# A nanobody against an HPF/RaiA family ribosome-associated protein

The surface this nanobody covers combines the target's N-terminal strand, a neighboring helix rich in acidic side chains, and parts of the nearby loops. The target is an HPF/RaiA family ribosome-associated protein from Actinomycetota, and the sequence may be just one domain of it. All structures and effects on binding described here are inferred by computation, and none has been measured.

Target sequence: MELRVSAPGSHLEDADVDRIEKDLQKIDRRLSRFDEVHAEVRINKNDSHSIDFNVTLELQYGKHHLVARTENADMNQAVREAREDVLRQINDKSRGGHSSFAKRR

Starting nanobody: EVQLVESGGGLVQAGGSLRLFCAASGFDLSTKNIAWLRQAPGKRREWVALIKSDGSTKYADSVKDRFTISRDNAKNTVSLQMNSLKPEDTAIYFCARRDGRLYALWGQGTQVTVSS

Predicted complex (target, then binder):
């Protein structure tokens, strides 16, 4: 899997990048049969009247292009929520049934 | 800022040599596995060489015995020595850090053009 991380206007340290890479390993393992997987994590800090992180996770594999957008006061939590959203979308495309029952309780 | 920056690309005649550099900032390169990859026009990005944190190296069959990957821990750099260059080595060369099968922290790449 090829991963790009960008955080315009935010300072990411090595620990932050390592955490994001580790968290996205679950997607790489889930898509292990695909030869070419591209992921992009874009992090924007909301500078209006709140301290919130907006995370966009884009994923391309095979003929699929998936997008998850999350918001959280904790950057790492926003990234993990985006990951879970993408994993749910991957499962939905691979099964084609009532996979929504598996996620909604 | 955490980044990798490639340099040393250029135009070279077939049979010539070129050395590429990959400089890390914001982290210790010696603790990571670092790969060189390349992308020729209209082709998929392909792996070229790997240096592991333990110093062991691996090469793609197409470049074996012509290319050498090495690390300079004092300068926090990895280099790729390319000898006996061929027109088919023409590509944009990227360095990236590798964790399992994940390639991350991509630079902009450096163009290598080998004229016949």
């Amino acid at each position: 899997m090829e991963l790009r991380v960008s955080a315009p206007g935010s300072h990411l340290e090595d620990a932050d990048v390592d955490r994001i890479e580790k968290d996205l390993q679950k997607i790489d393992r889930r898509l292990s049969r695909f030869d070419e997987v591209h992921a992009e994590v874009r992090i924007n800090k909301n500078d209006s009247h709140s301290i919130d992180f907006n995370v966009t996770l884009e994923l391309q594999y095979g003929k699929h292009h998936l997008v998850a957008r999350t918001e959280n006061a904790d950057m790492n939590q926003a990234v993990r929520e985006a990951r879970e959203d993408v994993l749910r979308q991957i499962n939905d495309k691979s099964r084609g049934g009532h996979s929504s029952f598996a996620k909604r309780r | 800022e955490v980044q990798l920056v490639e340099s040393g690309g250029g135009l070279v005649q077939a049979g010539g040599s070129l050395r590429l550099f990959c400089a890390a900032s914001g982290f210790d390169l010696s603790t990571k596995n670092i790969a060189w990859l390349r992308q020729a026009p209209g082709k998929r990005r392909e792996w070229v060489a790997l240096i592991k944190s333990d110093g062991s190296t691996k090469y793609a069959d197409s470049v074996k015995d012509r290319f050498t990957i090495s690390r300079d821990n004092a300068k926090n750099t990895v280099s790729l020595q390319m000898n006996s260059l061929k027109p088919e080595d023409t590509a944009i060369y990227f360095c990236a850090r590798r964790d399992g099968r994940l390639y991350a922290l991509w630079g902009q790449g450096t163009q290598v053009t080998v004229s016949s």

Numbering runs sequentially along each chain, without an antibody scheme. At the start, the nanobody's CDR3 pairs with the target strand at M1 and L3 and reaches across to the helix, which CDR1 also touches. Each step makes one or two substitutions in the parent sequence, meaning the best design so far, and is compared with it.

## The groove between strand and helix

The first step is L102M. The nanobody's L102, in CDR3, rests against M1 and L3 of the target strand and E21 and Q25 of the helix. The variant is predicted to bind worse, and the parent sequence stays. No reliable pose emerges, but a flexible, unbranched methionine may fill this groove less snugly than leucine.

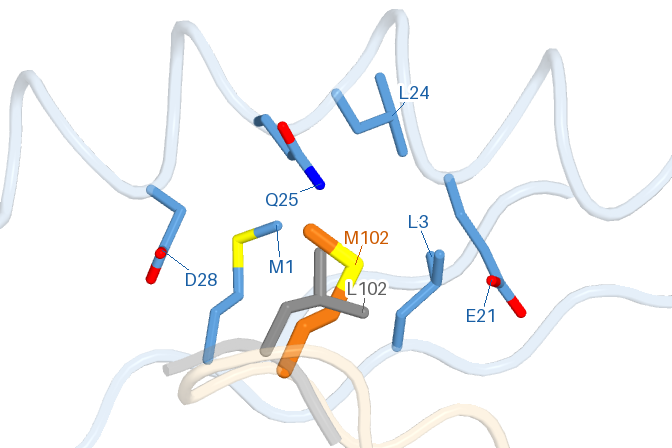
L102M near target M1, L3, E21 and Q25, with the old side chain gray, the new one orange and target residues blue. Throughout, dashed lines are the polar contacts of just the one model drawn; the text goes by what most predictions agree on, which may be fewer bonds.

L102Y puts an aromatic ring in place of the same leucine. It is strongly disfavored by the calculation. Its placement on the target is uncertain, and the likely difficulty is that tyrosine is too bulky for the groove.

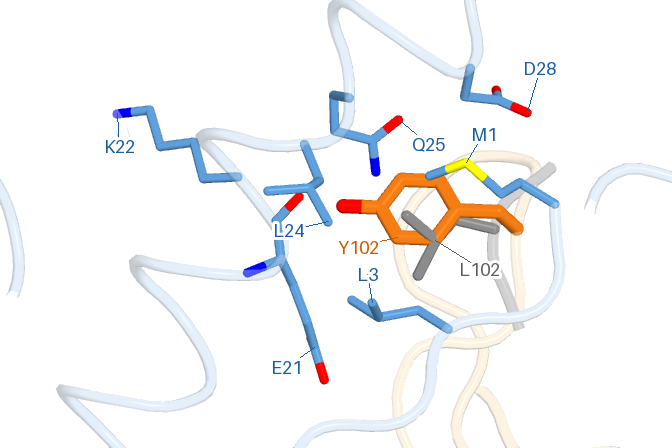
L102Y superimposed on the parent's pose, near target M1, L3, E21 and Q25.

The next step combines L102M with T31S, at a CDR1 threonine that has no lasting contact with the target. The pair scores below the parent sequence. The pose is again unresolved, and since L102M alone gives a similar result, there is no sign that serine compensates.

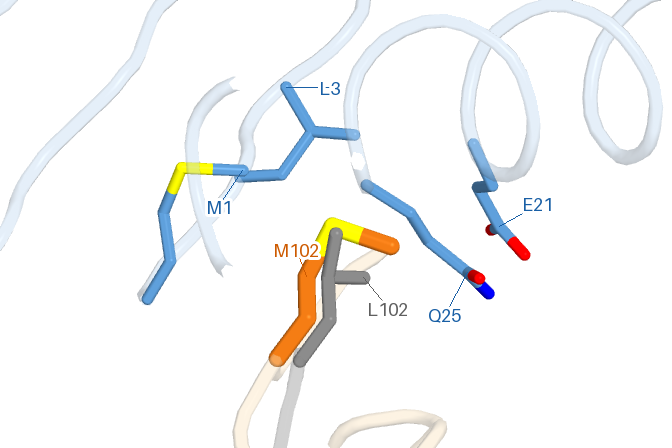
L102M beside target M1, L3, E21 and Q25.

## The acidic helix and the strand beside it

K32R and R97Y come together. The nanobody's K32, in CDR1, forms a salt bridge with target D18, while R97, in CDR3, bridges to D14, D18 and E21. This variant is a much poorer predicted binder and has no dependable pose. Removing a positive charge from the acidic cluster is a plausible cause, although this step cannot separate the substitutions.

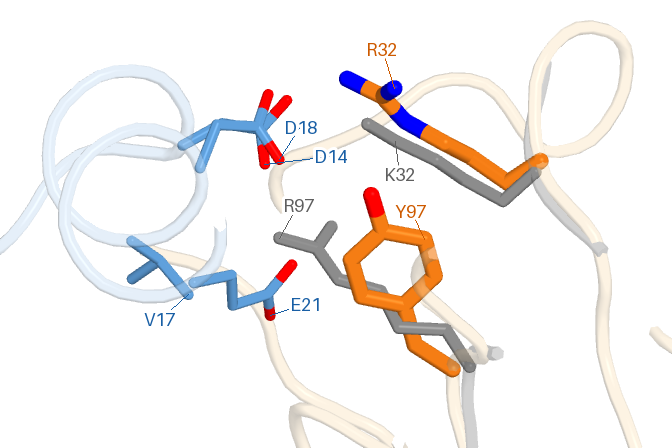
R97Y and K32R superimposed on the parent's pose, near target D14, V17, D18 and E21.

Y103F removes the hydroxyl from a CDR3 residue whose backbone hydrogen-bonds to that of target M1 and L3. It scores level with the parent sequence and is not adopted. F103 keeps those bonds, and the nanobody's L105 extends the pairing to target L3 and V5, while its R101 loses some contact with target D28 and S32. The hydroxyl appears dispensable.

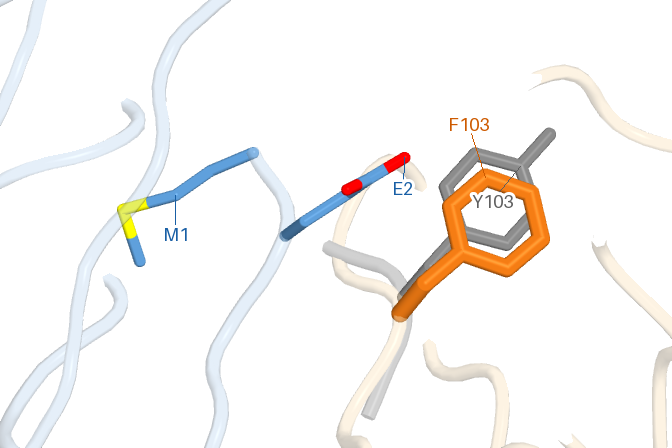
Y103F beside target M1 and E2.

G26F and A104R enlarge two small nanobody residues: G26 in CDR1, which only grazes target D14, and A104 in CDR3, which sits against L3 and E21. The combination is predicted to bind far worse. The model cannot place it with confidence. Either large side chain might crowd the interface, and phenylalanine could also strain a loop shaped around glycine.

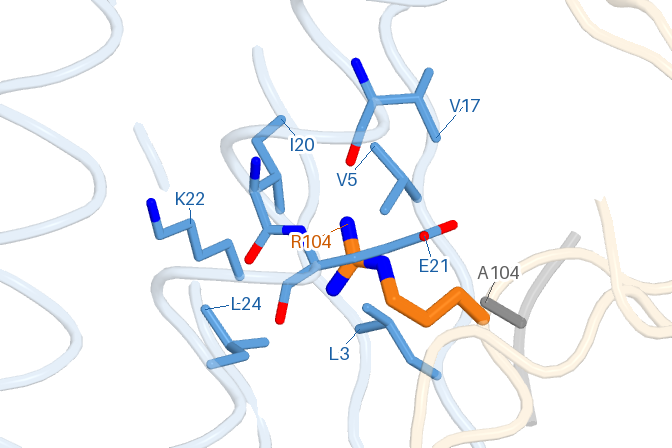
A104R superimposed on the parent's pose, near target L3, V5, V17 and E21.

K32R now appears alone, replacing the lysine paired with target D18. The calculation disfavors it. With no trustworthy pose the reason stays open, but keeping the charge is apparently not enough. The drop is smaller than with R97Y included, which suggests that the tyrosine carries its own cost.

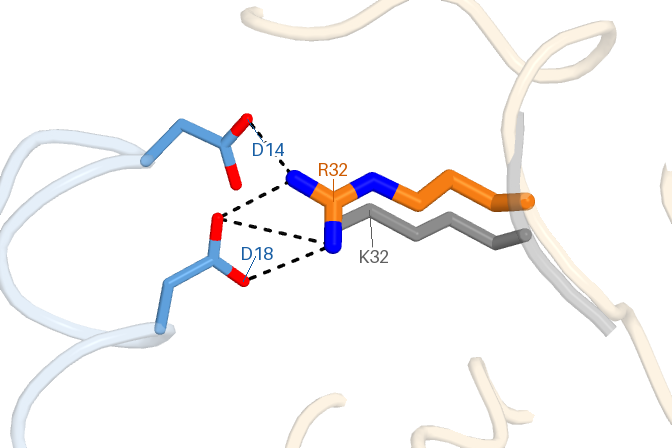
K32R near target D14 and D18.

## CDR3 along the helix, and the edge of CDR1

D99T and L102I alter the aspartate that hydrogen-bonds to target Q25 and the leucine in the groove. The pair is predicted to bind far better and becomes the parent sequence. T99 lies against target E21 and hydrogen-bonds to it. I102 keeps M1, L3 and Q25 and trades E21 for the hydrophobic L24. Removing a negative charge near an acidic helix and improving the nonpolar fit could both help, and this step does not divide the credit.

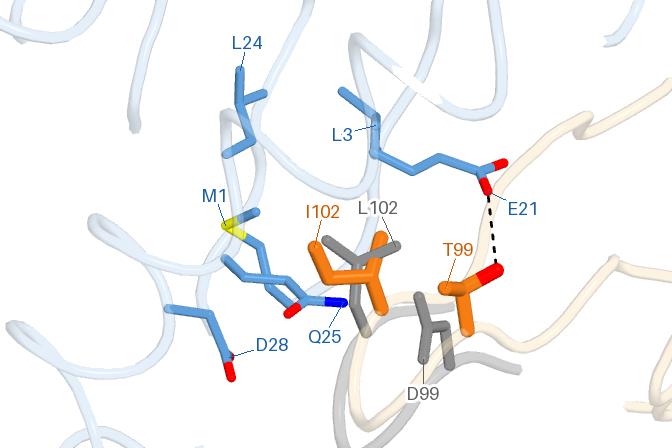
L102I and D99T among target M1, L3, E21, L24, Q25 and D28.

R97H and T99N replace the arginine bridging target D14, D18 and E21 and the threonine bonded to E21. The variant scores far below the parent sequence. Both new residues hydrogen-bond to E21, and N99 also reaches Q25, but the salt bridges from position 97 vanish. Neutral hydrogen bonds probably cannot replace them, even with added strand pairing by the nanobody's L105.

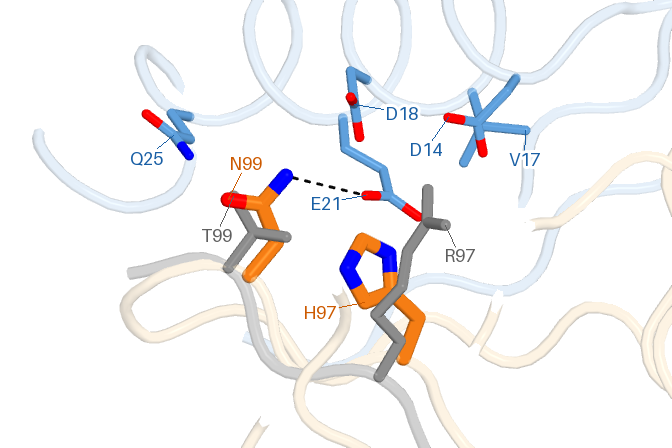
R97H and T99N facing target D14, V17, D18, E21 and Q25.

G26N gives a side chain to the CDR1 glycine at the fringe of target D14. Predicted binding is essentially unchanged, so glycine stays. Asparagine hardly meets D14 either, which suggests that this position is peripheral and does not strictly require glycine.

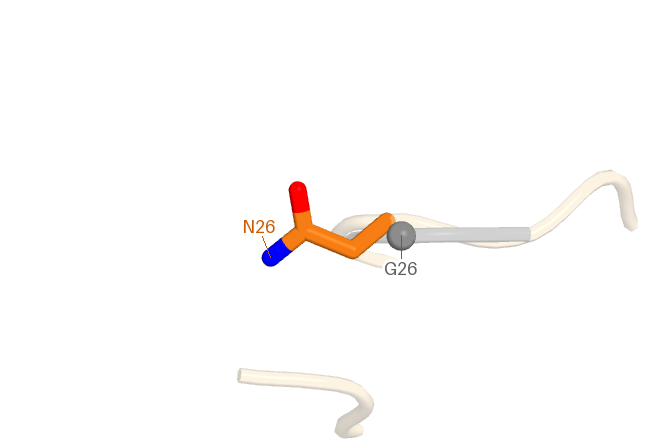
G26N, with no target residue near enough to be drawn.

I102L restores leucine where isoleucine contacts target M1, L3, L24 and Q25, leaving T99 in place. It is a poorer predicted binder. Leucine still reaches M1, L3 and L24 but touches E21 in place of Q25. Isoleucine therefore contributes in its own right, perhaps because branching near the backbone suits both the groove and an extended chain.

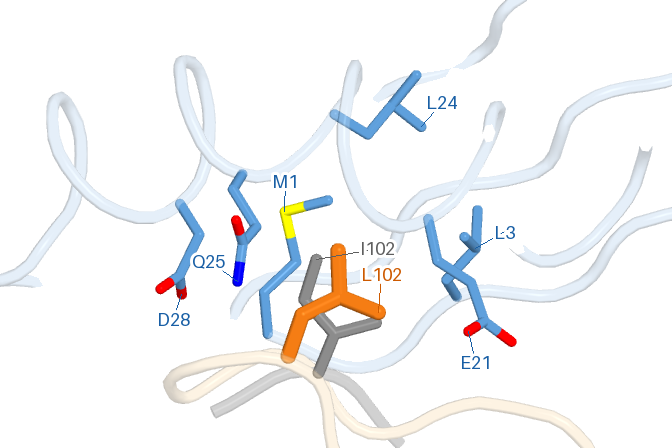
I102L among target M1, L3, E21, L24, Q25 and D28.

R97Q and I102P change the arginine at the acidic cluster and the isoleucine in the groove. The calculation strongly disfavors the pair and finds no convincing pose. Glutamine lacks the charge, and proline constrains the backbone next to the strand pairing, so either could be responsible.

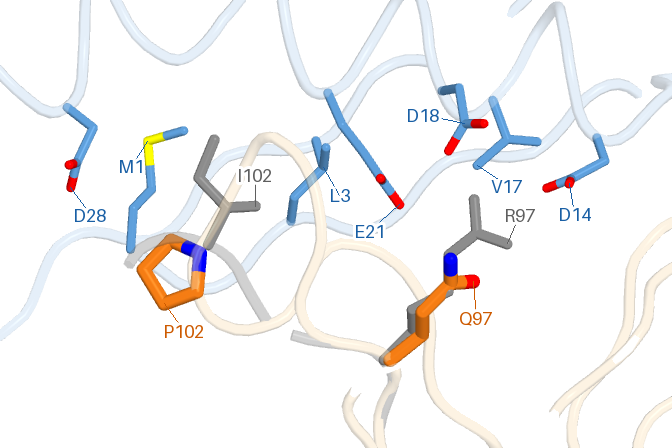
I102P and R97Q superimposed on the parent's pose, near target M1, L3, D14, D18 and E21.

## The strand edge and the first turns of the helix

Y103A removes the ring from the residue whose backbone pairs with target M1 and L3. This substitution is favored by the calculation and joins the parent sequence. The pairing survives, and other nanobody residues gain contacts: V2 bonds to the backbone of target L12, R97 meets V17, and I102 meets D28. The ring seems unnecessary, and its removal may let the nanobody settle differently.

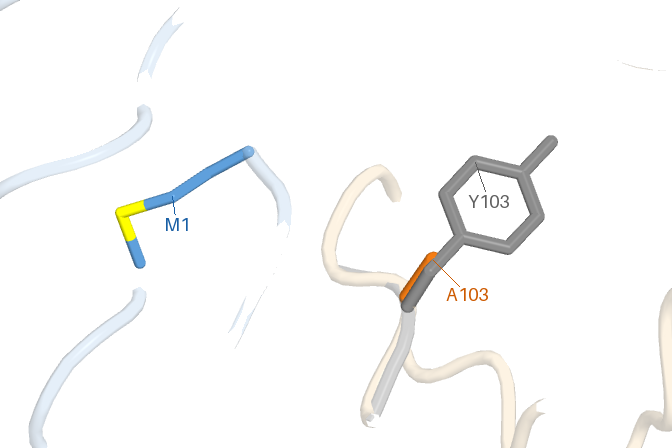
Y103A beside target M1.

R97H is next made alone, at an arginine that now touches target V17 as well as bridging D14, D18 and E21. It is predicted to bind far worse. Histidine engages only E21, and the nanobody's V2 and F27 slip off D14. This single substitution supports the inference that the cluster needs a long, positively charged side chain.

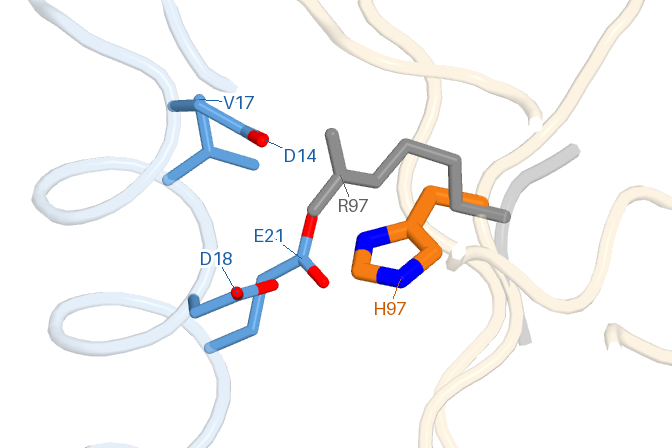
R97H facing target D14, V17, D18 and E21.

F27W enlarges the CDR1 ring that leans on target D14. It scores below the parent sequence. Tryptophan touches the same residue and finds no new partner, and the contacts do not explain the decline.

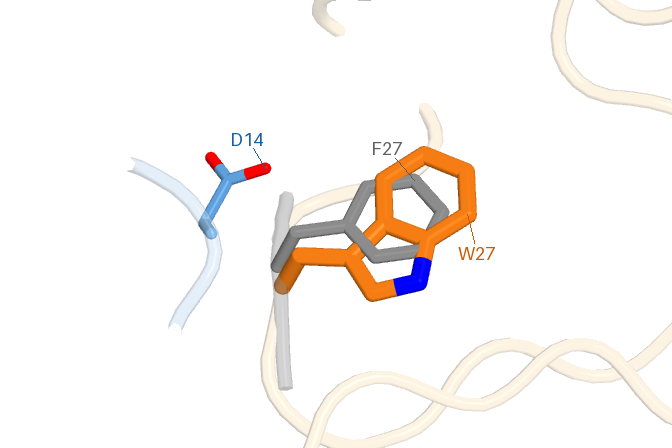
F27W beside target D14.

R97K is paired with G100E, changing the arginine at the acidic cluster and a CDR3 glycine that just brushes target Q25. The result is a much poorer predicted binder. K97 bridges to D18 and E21 but misses D14, E100 finds no stable partner, and the nanobody's T99 loses E21. Lysine's shorter reach, the added negative charge or the loss of glycine's flexibility could each contribute.

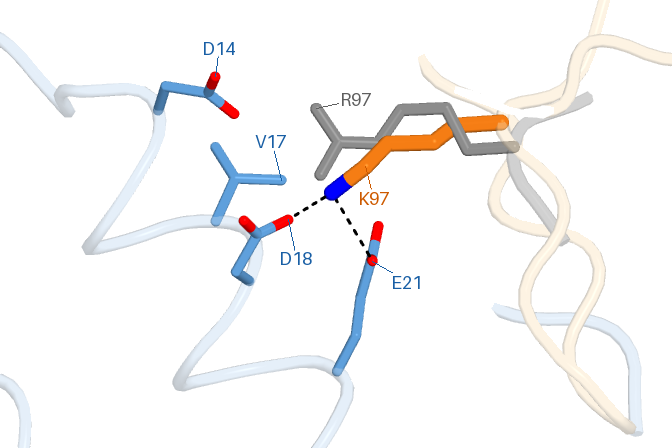
R97K facing target D14, V17, D18 and E21.

A104H replaces an alanine that, in this parent sequence, makes only glancing contact with target L3 and E21. The variant is predicted to bind better and is carried forward. Histidine lies against L3, V5 and E21 and hydrogen-bonds to E21. The nanobody's W106 gains a backbone hydrogen bond to target R4, although R97 gives up D18 and V17. A compact polar ring probably suits a space with both hydrophobic and acidic walls.

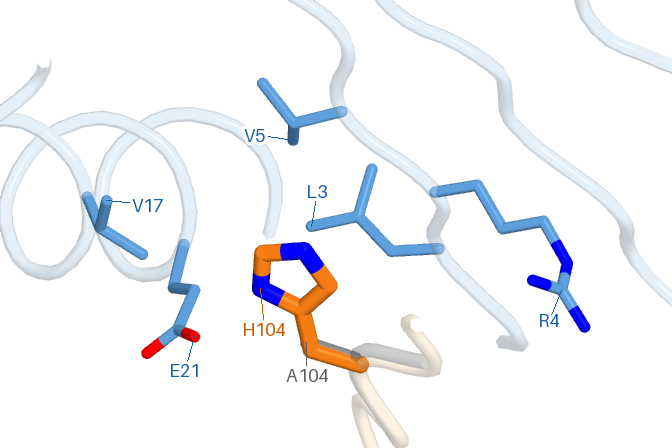
A104H among target L3, R4, V5, V17 and E21.

A103V adds a small branched side chain where alanine pairs with the backbone of target M1 and L3. It scores about the same as the parent sequence, which is retained. Valine keeps the pairing and touches target E2, while the nanobody's R97 regains D18 and V17 and its I102 loses L24. These shifts may offset one another.

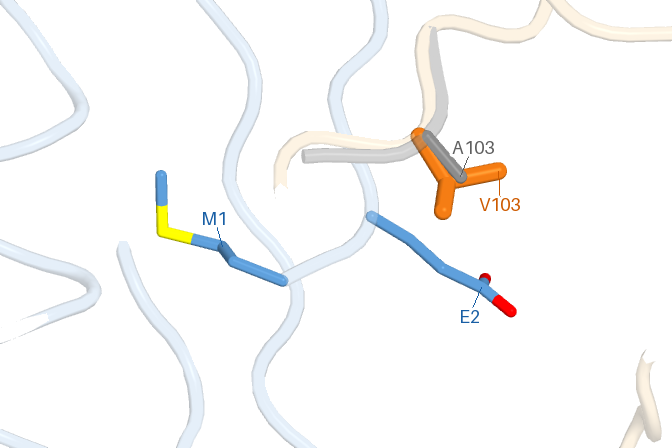
A103V beside target M1 and E2.

## The resulting complex

The best design carries D99T, L102I, Y103A and A104H, all in CDR3. It is predicted to bind far better than the starting nanobody, and its interface is modelled with confidence.

Final nanobody: EVQLVESGGGLVQAGGSLRLFCAASGFDLSTKNIAWLRQAPGKRREWVALIKSDGSTKYADSVKDRFTISRDNAKNTVSLQMNSLKPEDTAIYFCARRTGRIAHLWGQGTQVTVSS

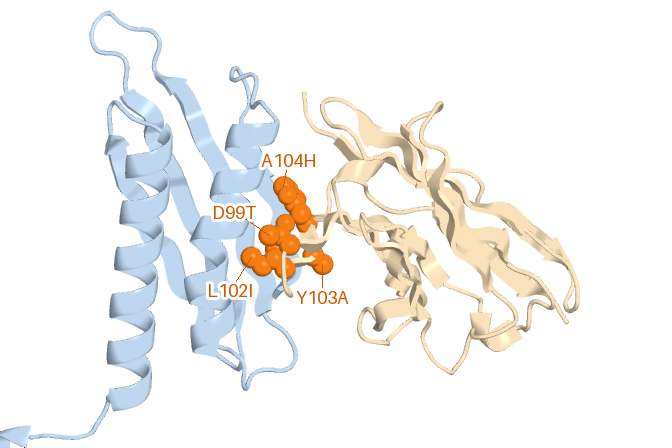
The whole final complex, with the target pale blue, the nanobody pale orange and side chains that differ from the start as orange spheres.

## What this target wants from a binder

Along the target strand, the predictions favor backbone pairing, supplied by nanobody R101, A103 and L105 against M1 and L3. A small side chain, alanine or valine, serves at position 103. In the groove lined by target M1, L3, L24 and Q25, they favor isoleucine at 102 over leucine, and leucine over methionine or tyrosine. Histidine at 104 spans target L3, V5 and E21.

Along the helix, they favor positive charge of the right shape. The nanobody's R97 meets target D14 and E21, and K32 meets D14 and D18. Every variant lacking R97 scores far lower, although only histidine is tested alone. Neutral T99 fits beside target E21, but its separate contribution is untested. So are the modelled salt bridges from nanobody R101 to target D28, R44 to D35 and E36, and R45 to E2.

The predictions argue against giving up R97, placing an aromatic ring at 102, or enlarging K32 to arginine or F27 to tryptophan. G26F, G100E, I102P and A104R occur only in disfavored pairs, so they warrant caution without being individually ruled out.